# Nanobody substitutions against a Lysobacter bugurensis TonB C-terminal domain-containing protein

Target, the TonB C-terminal domain-containing protein (possibly one domain of it): MRHAPAFLLLIAALAPGLSVRAQESEYPQHMREVLEEHMRNAERHQGHPGKFAMYRRYVELDFGEGAFAREWTRRHGKRIAAPRPPLRAAGDGDPVSVNQPAPAYPPALARSGAGGTVVLVLSVDAEGAVTQVDVETSSGHAGLDAIAQATAYWWQFRPAYEHGNAVRSRVRVPVDFVPPR

Starting nanobody, numbered sequentially rather than by an antibody scheme: QVQLVESGGGLVQAGGSLRLSCAASGRTYIIRGYGWFRQAPGKEREIVGAITLNDDKTYYADSVRGRVTISRDYAQNTVYLQMNSLKPEDTAVYYCAASLSMRVGPPLREERYDYWGQGTQVTVSS

Modelled complex:
Amino acid sequence: MRHAPAFLLLIAALAPGLSVRAQESEYPQHMREVLEEHMRNAERHQGHPGKFAMYRRYVELDFGEGAFAREWTRRHGKRIAAPRPPLRAAGDGDPVSVNQPAPAYPPALARSGAGGTVVLVLSVDAEGAVTQVDVETSSGHAGLDAIAQATAYWWQFRPAYEHGNAVRSRVRVPVDFVPPR
Amino acid sequence: QVQLVESGGGLVQAGGSLRLSCAASGRTYIIRGYGWFRQAPGKEREIVGAITLNDDKTYYADSVRGRVTISRDYAQNTVYLQMNSLKPEDTAVYYCAASLSMRVGPPLREERYDYWGQGTQVTVSS
Repeated sequence: MRHAPAFLLLIAALAPGLSVRAQESEYPQHMREVLEEHMRNAERHQGHPGKFAMYRRYVELDFGEGAFAREWTRRHGKRIAAPRPPLRAAGDGDPVSVNQPAPAYPPALARSGAGGTVVLVLSVDAEGAVTQVDVETSSGHAGLDAIAQATAYWWQFRPAYEHGNAVRSRVRVPVDFVPPR
Repeated sequence: QVQLVESGGGLVQAGGSLRLSCAASGRTYIIRGYGWFRQAPGKEREIVGAITLNDDKTYYADSVRGRVTISRDYAQNTVYLQMNSLKPEDTAVYYCAASLSMRVGPPLREERYDYWGQGTQVTVSS
């Protein structure tokens, strides 16, 4: 009785030097579907740097460093640059900011010379979104506290990781308002 | 928690160039900005320039504007100070400093910096 060992020889016929190029065409179907889902979500969120970075990071975790850039280039060509990726943290660790635009200085408070440091404590979920912002220490000015707090809900993080899993965490961020003059 | 180490100082002729480096280690993910300061003998420490990490915006003292550039390496937690057209009055110990606060407004005052390096000597000869 003849077995069909030819499929094993086809696997062995791939030269060792081709391992670099095996990722997209060589993935099992369920992994290709995961990759496609992440890439579609990244495309859907090109206007949202935090969510874009999140789906990019999922691709990098599942398929290796550089996999997102290769797949993006293959889907969109080299002339279409992906949004600048956030700073990434390797493996387990604390949250890392992806996008933290500074609060606007309220004009009336700037003119009056109001300044100070508000200390915010952020609750960051496993998707890297800010879900709650507490004022730990007031700047001494309710208007500065309010704009810092409101702005912080728009910030994006890579979440904390424990044992390879994204987890909820808290982040302490001082915001220092220095009035002009 | 955070350590800063400057390097790249030395002796250089007037009109020359020098690049200083500041390597950050420890809990670097809490850093929100860097500043470069200098102190000449017998003088108070003064700002040279700063960078805010949320937008990579740079700020420079008037005395060095147009002659220095601050940049950083995102992957290496390193900040650079490129100095060109050096003058004898640029002779000083140069310090790197890190702020844990997000700054709203120019980050030019040293009391707003939480961690400091040991400094590196720059000497500009005539």

All structures and outcomes here were computed, not measured.

## Trial 1: Ser101 to Asp

On a quick pass, Ser101 to Asp seemed to hurt predicted binding badly. In the binder's CDR3, Ser101 had rested against target Pro174, but the variant could not be placed reliably. The new carboxylate may have been repelled by nearby target Asp176.

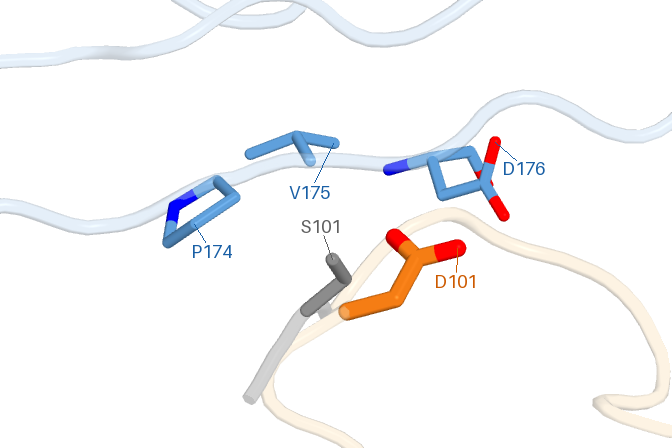
Ser101 to Asp near target Pro174, Val175 and Asp176, with the old side chain gray, the new one orange and target residues blue. The close-ups each come from a single predicted structure, whose polar contacts are dashed; some don't hold up in repeat predictions, and the text doesn't count them.

## Trial 2: Asn54 to Leu, Arg112 to Tyr

Against the baseline, Asn54 to Leu with Arg112 to Tyr likely lost heavily on predicted binding. Asn54 in CDR2 had hydrogen-bonded to the backbone of target Gln100, and Arg112 in CDR3 had formed a salt bridge with target Asp176. Neither replacement could reproduce its predecessor's bond, and no dependable complex emerged. Either loss could have been responsible.

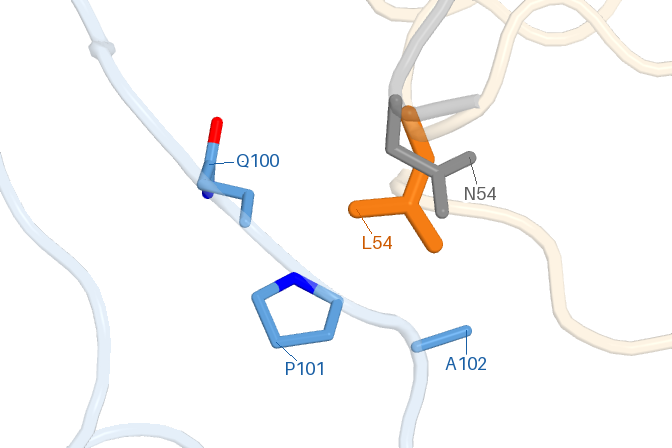
Asn54 to Leu beside target Gln100, Pro101 and Ala102.

## Trial 3: Arg32 to Thr

The Arg32 to Thr variant gave a loss in predicted affinity. The long CDR1 arginine had lain against target Val173, whereas the variant's position was uncertain. Threonine was perhaps too short to reach that surface.

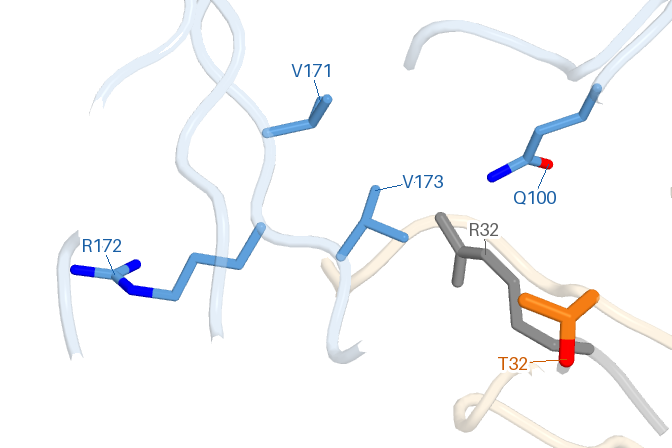
Arg32 to Thr with target Gln100 and Val171 to Val173.

## Trial 4: Ser101 to Asn

Ser101 to Asn probably impaired modelled binding. Serine's contact with target Pro174 gave way to an unresolved pose. The penalty was milder than with aspartate, suggesting that charge was only part of that problem and that a polar amide also suited the site poorly.

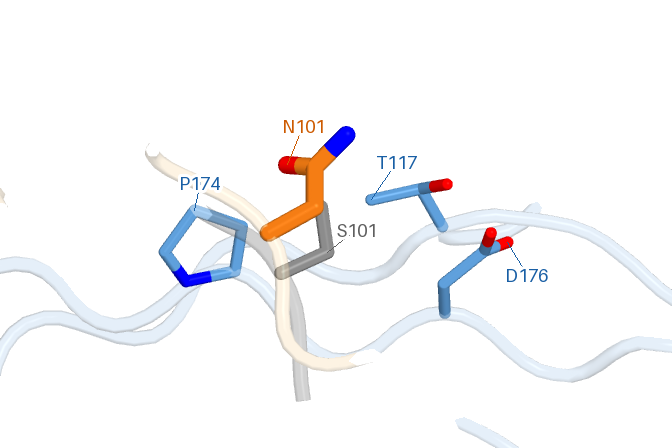
Ser101 to Asn near target Thr117, Pro174 and Asp176.

## Trial 5: Val104 to Met

Bearing Val104 to Met, the binder was predicted to bind much less strongly. This CDR3 valine had nestled against target Pro103, Tyr105 and Phe177, while its backbone hydrogen-bonded to those of Asp176 and Val178. The variant had no trustworthy pose. A longer side chain may have crowded the hydrophobic site and disturbed the backbone pairing.

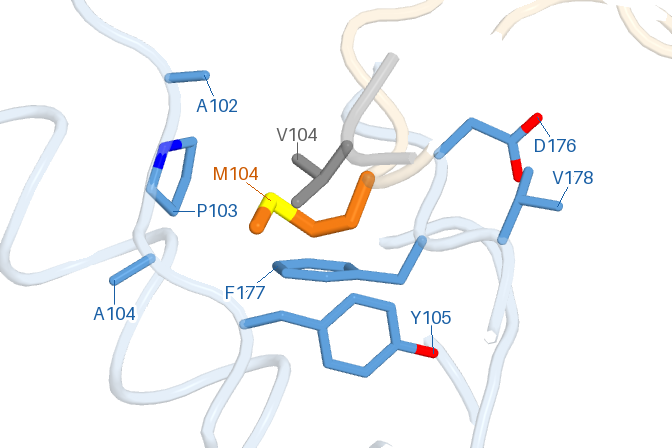
Val104 to Met among target Pro103, Tyr105, Phe177 and their neighbours.

## Trial 6: Tyr29 to Leu, Arg32 to Tyr

At first look, Tyr29 to Leu with Arg32 to Tyr seemed to help predicted binding greatly, and this became the baseline. In CDR1, Leu29 gave up tyrosine's hydrogen bond to target Asp94 and found no lasting partner. Tyr32 packed and hydrogen-bonded with target Gln100, where arginine had touched Val173.

The binder also shifted, bringing its Arg109 near the like-charged target Arg181. The Gln100 bond may have helped, but neither substitution could be credited alone.

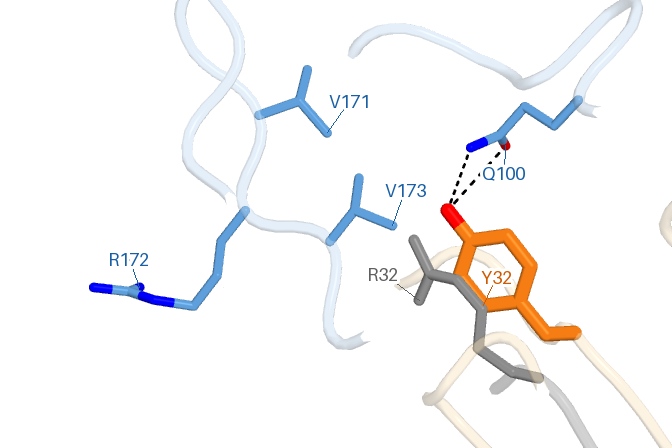
Arg32 to Tyr with target Gln100 and Val171 to Val173.

## Trial 7: Met102 to Phe, Val104 to Ile

Against the new baseline, Met102 to Phe with Val104 to Ile likely lost by a wide margin in predicted binding. Met102 in CDR3 had contacted target Gln100, Ala102 and Trp155, and paired its backbone with Pro174 and Asp176. Val104 had occupied the site by target Phe177. The modelled placement became unreliable, possibly because one or both larger side chains did not fit.

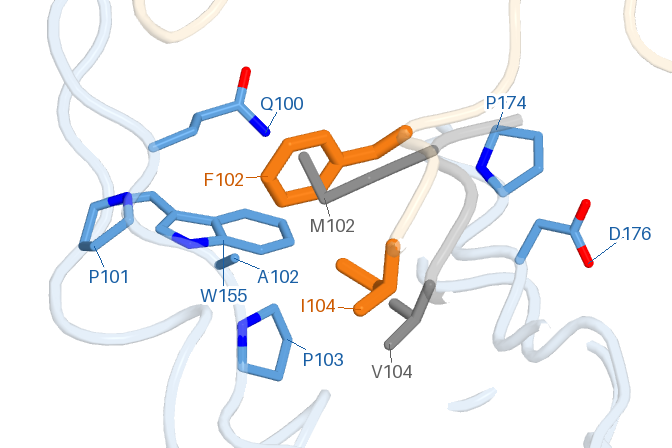
Met102 to Phe and Val104 to Ile near target Ala102, Pro103, Trp155 and Asp176.

## Trial 8: Val104 to Trp

The Val104 to Trp variant showed a large drop in predicted affinity. No convincing arrangement replaced valine's fit against target Pro103, Tyr105 and Phe177. Together with the methionine result, this suggested that hydrophobicity was not enough and that the site needed a compact shape.

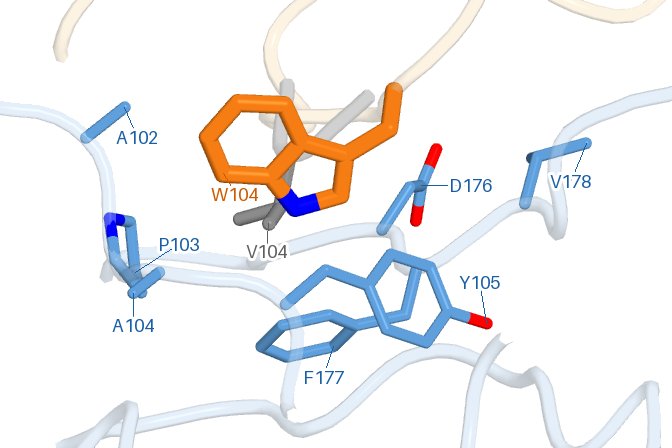
Val104 to Trp among target Pro103, Tyr105, Phe177 and their neighbours.

## Trial 9: Tyr32 to His, Ser101 to Asp, Val104 to Ala

Combining Tyr32 to His, Ser101 to Asp and Val104 to Ala probably impaired modelled binding severely. The original residues had engaged target Gln100, Pro174 and the Phe177 site, respectively, and the variant lacked a credible pose. Asp101 had already been very costly alone, so little could be learned about histidine or alanine.

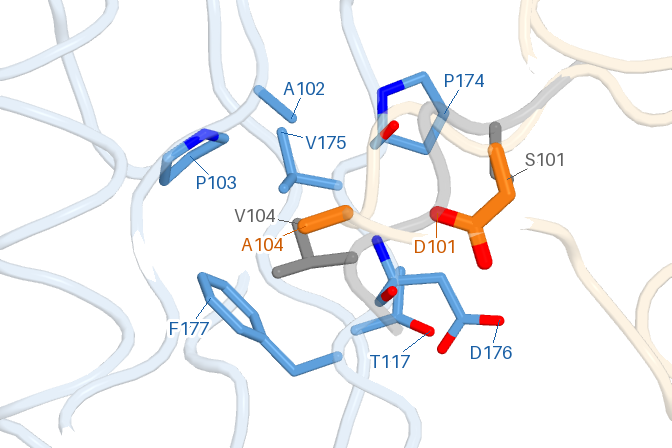
Val104 to Ala and Ser101 to Asp near target Pro103, Pro174, Asp176 and Phe177.

## Trial 10: Asn54 to Tyr

Carrying Asn54 to Tyr, the binder was expected to bind far more weakly, and its placement was uncertain. Asparagine's small amide had reached the backbone of target Gln100. A bulky ring probably could not offer a hydrogen bond at the same short distance.

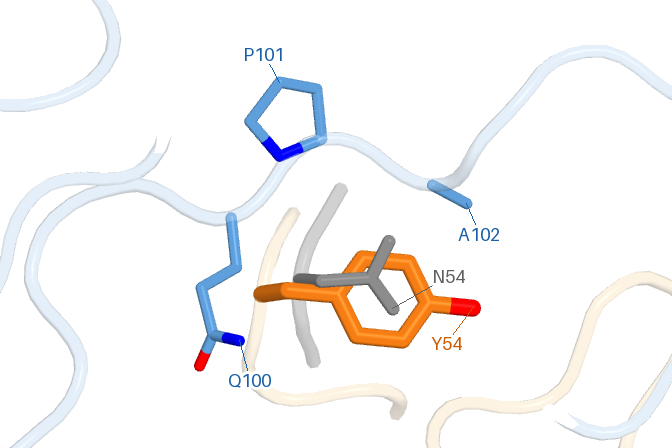
Asn54 to Tyr beside target Gln100, Pro101 and Ala102.

## Trial 11: Met102 to Leu

On a quick pass, Met102 to Leu seemed to help predicted binding, and it joined the baseline. The pose moved, but leucine kept methionine's contacts with target Gln100, Ala102 and Trp155 and its backbone bonds to Pro174 and Asp176. These unchanged partners did not explain the gain, though a less flexible, branched side chain may have fitted more snugly.

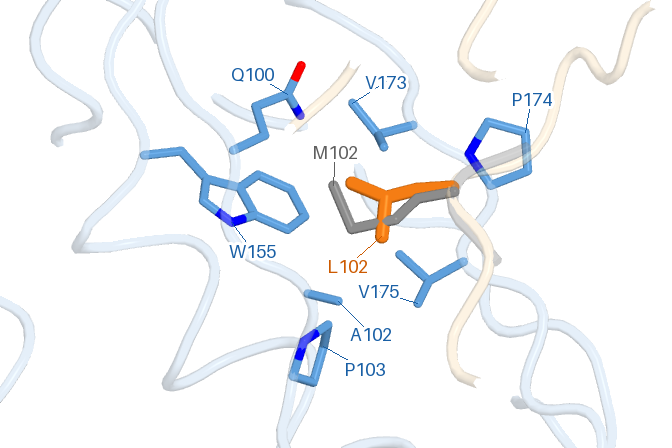
Met102 to Leu with target Gln100, Ala102, Trp155 and Pro174.

## Trial 12: Tyr32 to Arg, Leu100 to Pro

Compared with the baseline, Tyr32 to Arg with Leu100 to Pro likely lost substantially on predicted binding. Arg32 retained the hydrogen bond to target Gln100 and the contact with Val173, but no longer packed against Gln100. Binder position 100, in CDR3, only grazed target Pro174 before and after.

As the pose shifted, binder Arg27, Leu29 and Arg112 gained contacts with target Asp94, Val96 and Thr117, respectively, while binder Arg109 lost target Val178 and Pro179. These exchanges did not clearly account for the drop. Proline may have strained CDR3 just ahead of its paired backbone, but it was not tested alone.

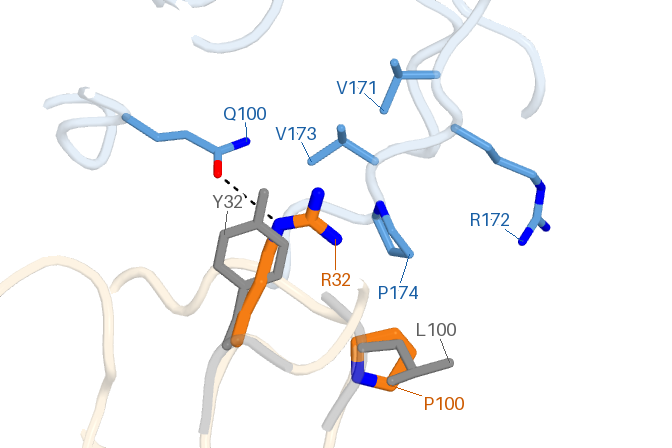
Tyr32 to Arg and Leu100 to Pro near target Gln100, Val173 and Pro174.

## Trial 13: Arg103 to Gly, Arg112 to Gly

The variant with Arg103 to Gly and Arg112 to Gly suffered a large loss in predicted affinity. Both CDR3 arginines had formed salt bridges with target Asp176 and leaned on Val178. With glycines, no reliable complex appeared. Removing both positive partners of Asp176, loosening the loop, or both could have been the cause.

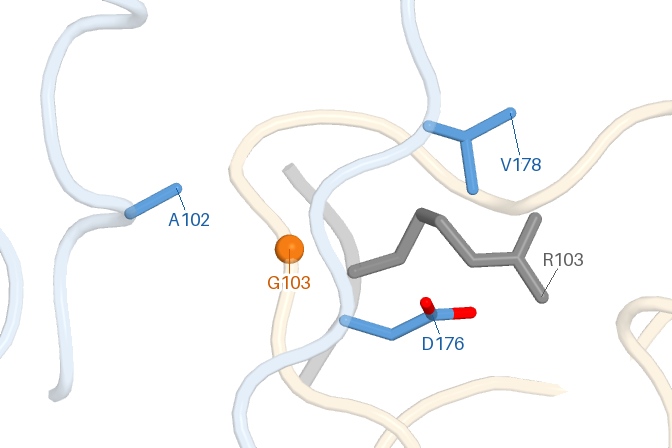
Arg103 to Gly near target Ala102, Asp176 and Val178.

## Trial 14: Asp55 to Asn, Arg103 to Gly

Asp55 to Asn with Arg103 to Gly probably weakened modelled binding sharply. Asp55 in CDR2 had only brushed target Gln100 and Ala102, while Arg103 had engaged Asp176 and Val178. The pose was unresolved even with binder Arg112 present. Glycine may have made the segment between binder Leu102 and Val104 too flexible, although Asn55 could also have contributed.

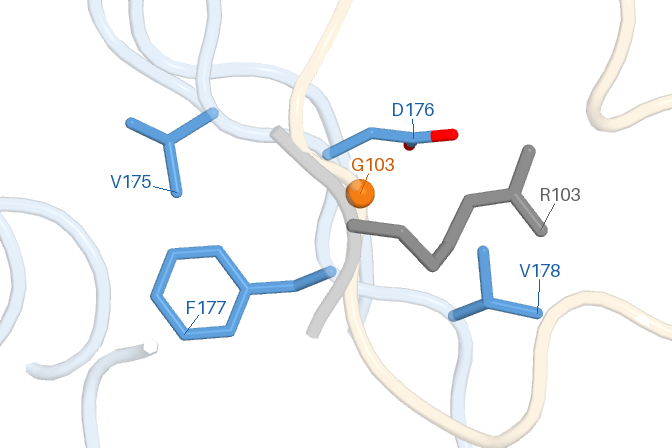
Arg103 to Gly beside target Val175 to Val178.

## Trial 15: Leu29 to Ser, Tyr32 to Arg, Arg103 to Thr

Bearing Leu29 to Ser, Tyr32 to Arg and Arg103 to Thr, the binder was predicted to bind more strongly, and all three were carried forward. Ser29 hydrogen-bonded to target Asp94, where leucine had lacked a stable contact. Arg32 lay against target Val173 and gave up tyrosine's bond to Gln100. Thr103 lost the salt bridge and made only faint contact with target Asp176 and Val178.

In the shifted pose, binder Arg27 formed a salt bridge with target Asp94, and binder Arg112 packed against Asp176. Binder Arg109 left target Val178, Pro179 and the potentially repulsive Arg181. No single substitution could be credited, but the Arg103 salt bridge was evidently dispensable in this combination.

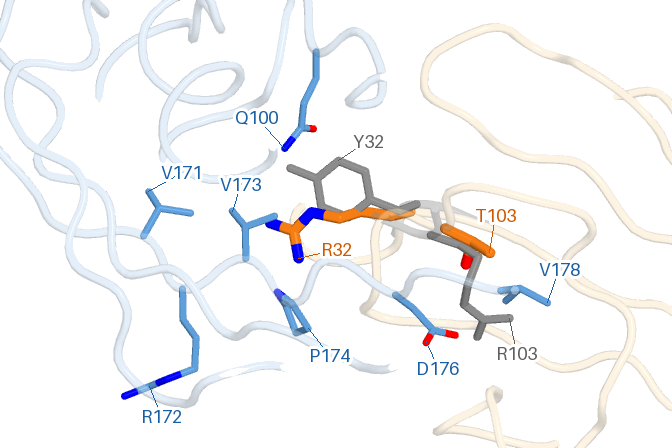
Tyr32 to Arg and Arg103 to Thr near target Gln100, Val173, Asp176 and Val178.

## Trial 16: Ser101 to Phe

At first look, Ser101 to Phe seemed neutral for predicted binding, and serine was retained. The ring kept the contact with target Pro174 and added Thr117 and Asp176, while binder Leu102 gained target Val175. The extra contacts brought no clear benefit. Since this baseline had room for a ring, the earlier Asp and Asn penalties perhaps reflected their chemistry more than their size.

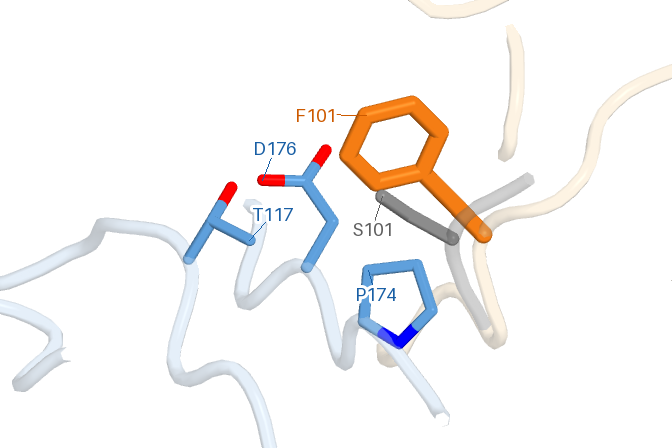
Ser101 to Phe near target Thr117, Pro174 and Asp176.

## Trial 17: Arg32 to Lys

Against the baseline, Arg32 to Lys likely lost on predicted binding. Lysine traded arginine's packing on target Val173 for a hydrogen bond to Gln100. Binder Asn54 and Leu102 both stopped packing against target Gln100, and Leu102 also lost target Ala102. Keeping the charge was not enough, and the lost packing may have outweighed the new bond.

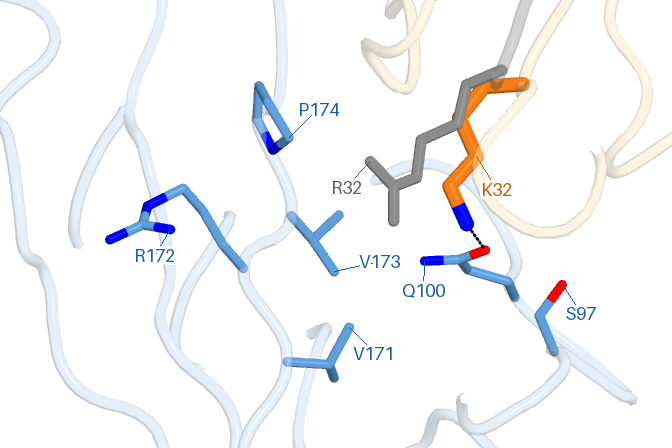
Arg32 to Lys with target Gln100, Val173 and their neighbours.

## Trial 18: Leu102 to Tyr

The Leu102 to Tyr variant gave a large loss in predicted affinity. Tyrosine preserved leucine's contacts and backbone pairing, added packing against target Pro103 and Val175, and hydrogen-bonded to the backbone of target Gln100, Pro101 and Ala102. The contacts therefore did not explain the loss. Accommodating a ring may have carried a cost, which would also fit the earlier variant containing Phe102.

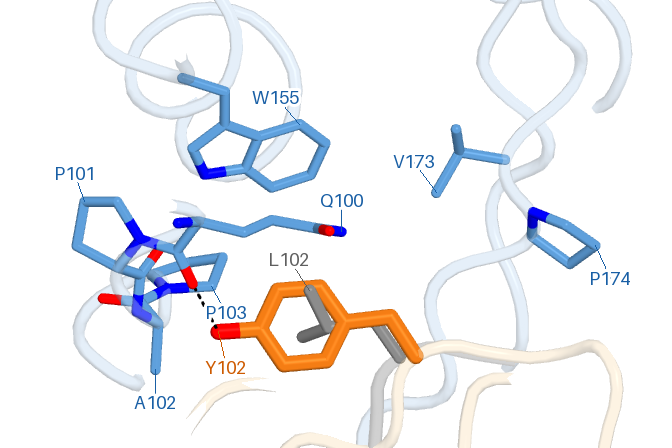
Leu102 to Tyr with target Gln100 to Pro103, Trp155 and Pro174.

## The final design and what the target favors

The best design was the trial 15 baseline: QVQLVESGGGLVQAGGSLRLSCAASGRTSIIRGYGWFRQAPGKEREIVGAITLNDDKTYYADSVRGRVTISRDYAQNTVYLQMNSLKPEDTAVYYCAASLSLTVGPPLREERYDYWGQGTQVTVSS

It differed from the start by Tyr29 to Ser, Met102 to Leu and Arg103 to Thr, with position 32 back at arginine. Its predicted binding was far better than that of the start, and its interface was modelled with confidence.

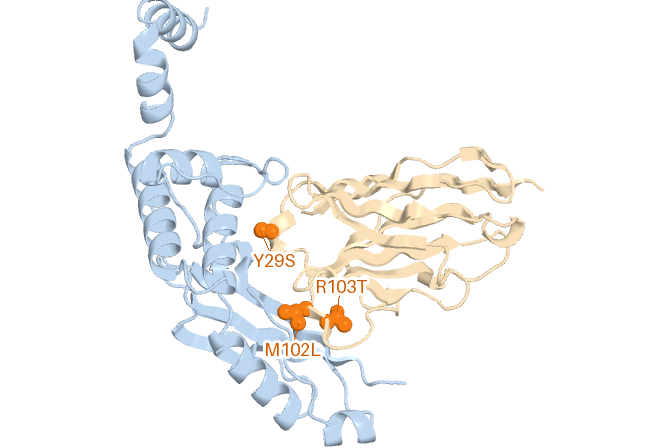
The final complex, with the target pale blue, the binder pale orange and side chains that differ from the start as orange spheres.

The predictions favored a CDR3 whose backbone paired with the target strand at Pro174, Asp176 and Val178, with compact hydrophobic side chains on that segment. Leucine was best at binder position 102, against target Ala102 and Trp155, and valine at 104, against target Pro103, Tyr105 and Phe177. Position 101 accepted serine or phenylalanine.

Around this core, the preferred binder had a small amide, Asn54, at the backbone of target Gln100, a long Arg32 against Val173 and a positive Arg112 at Asp176. Binder Arg27 and Ser29 offered charge and a hydrogen bond to target Asp94, and framework Tyr74 packed and hydrogen-bonded with target Arg57, though none of those three was tested alone.

The predictions argued against Asp or Asn at binder position 101, Tyr at 54 or 102, Met or Trp at 104, and Thr or Lys at 32. Pro100 and Gly103 appeared only in combinations that fared poorly, so they remained suspect. Added contacts alone did not reliably improve predicted binding.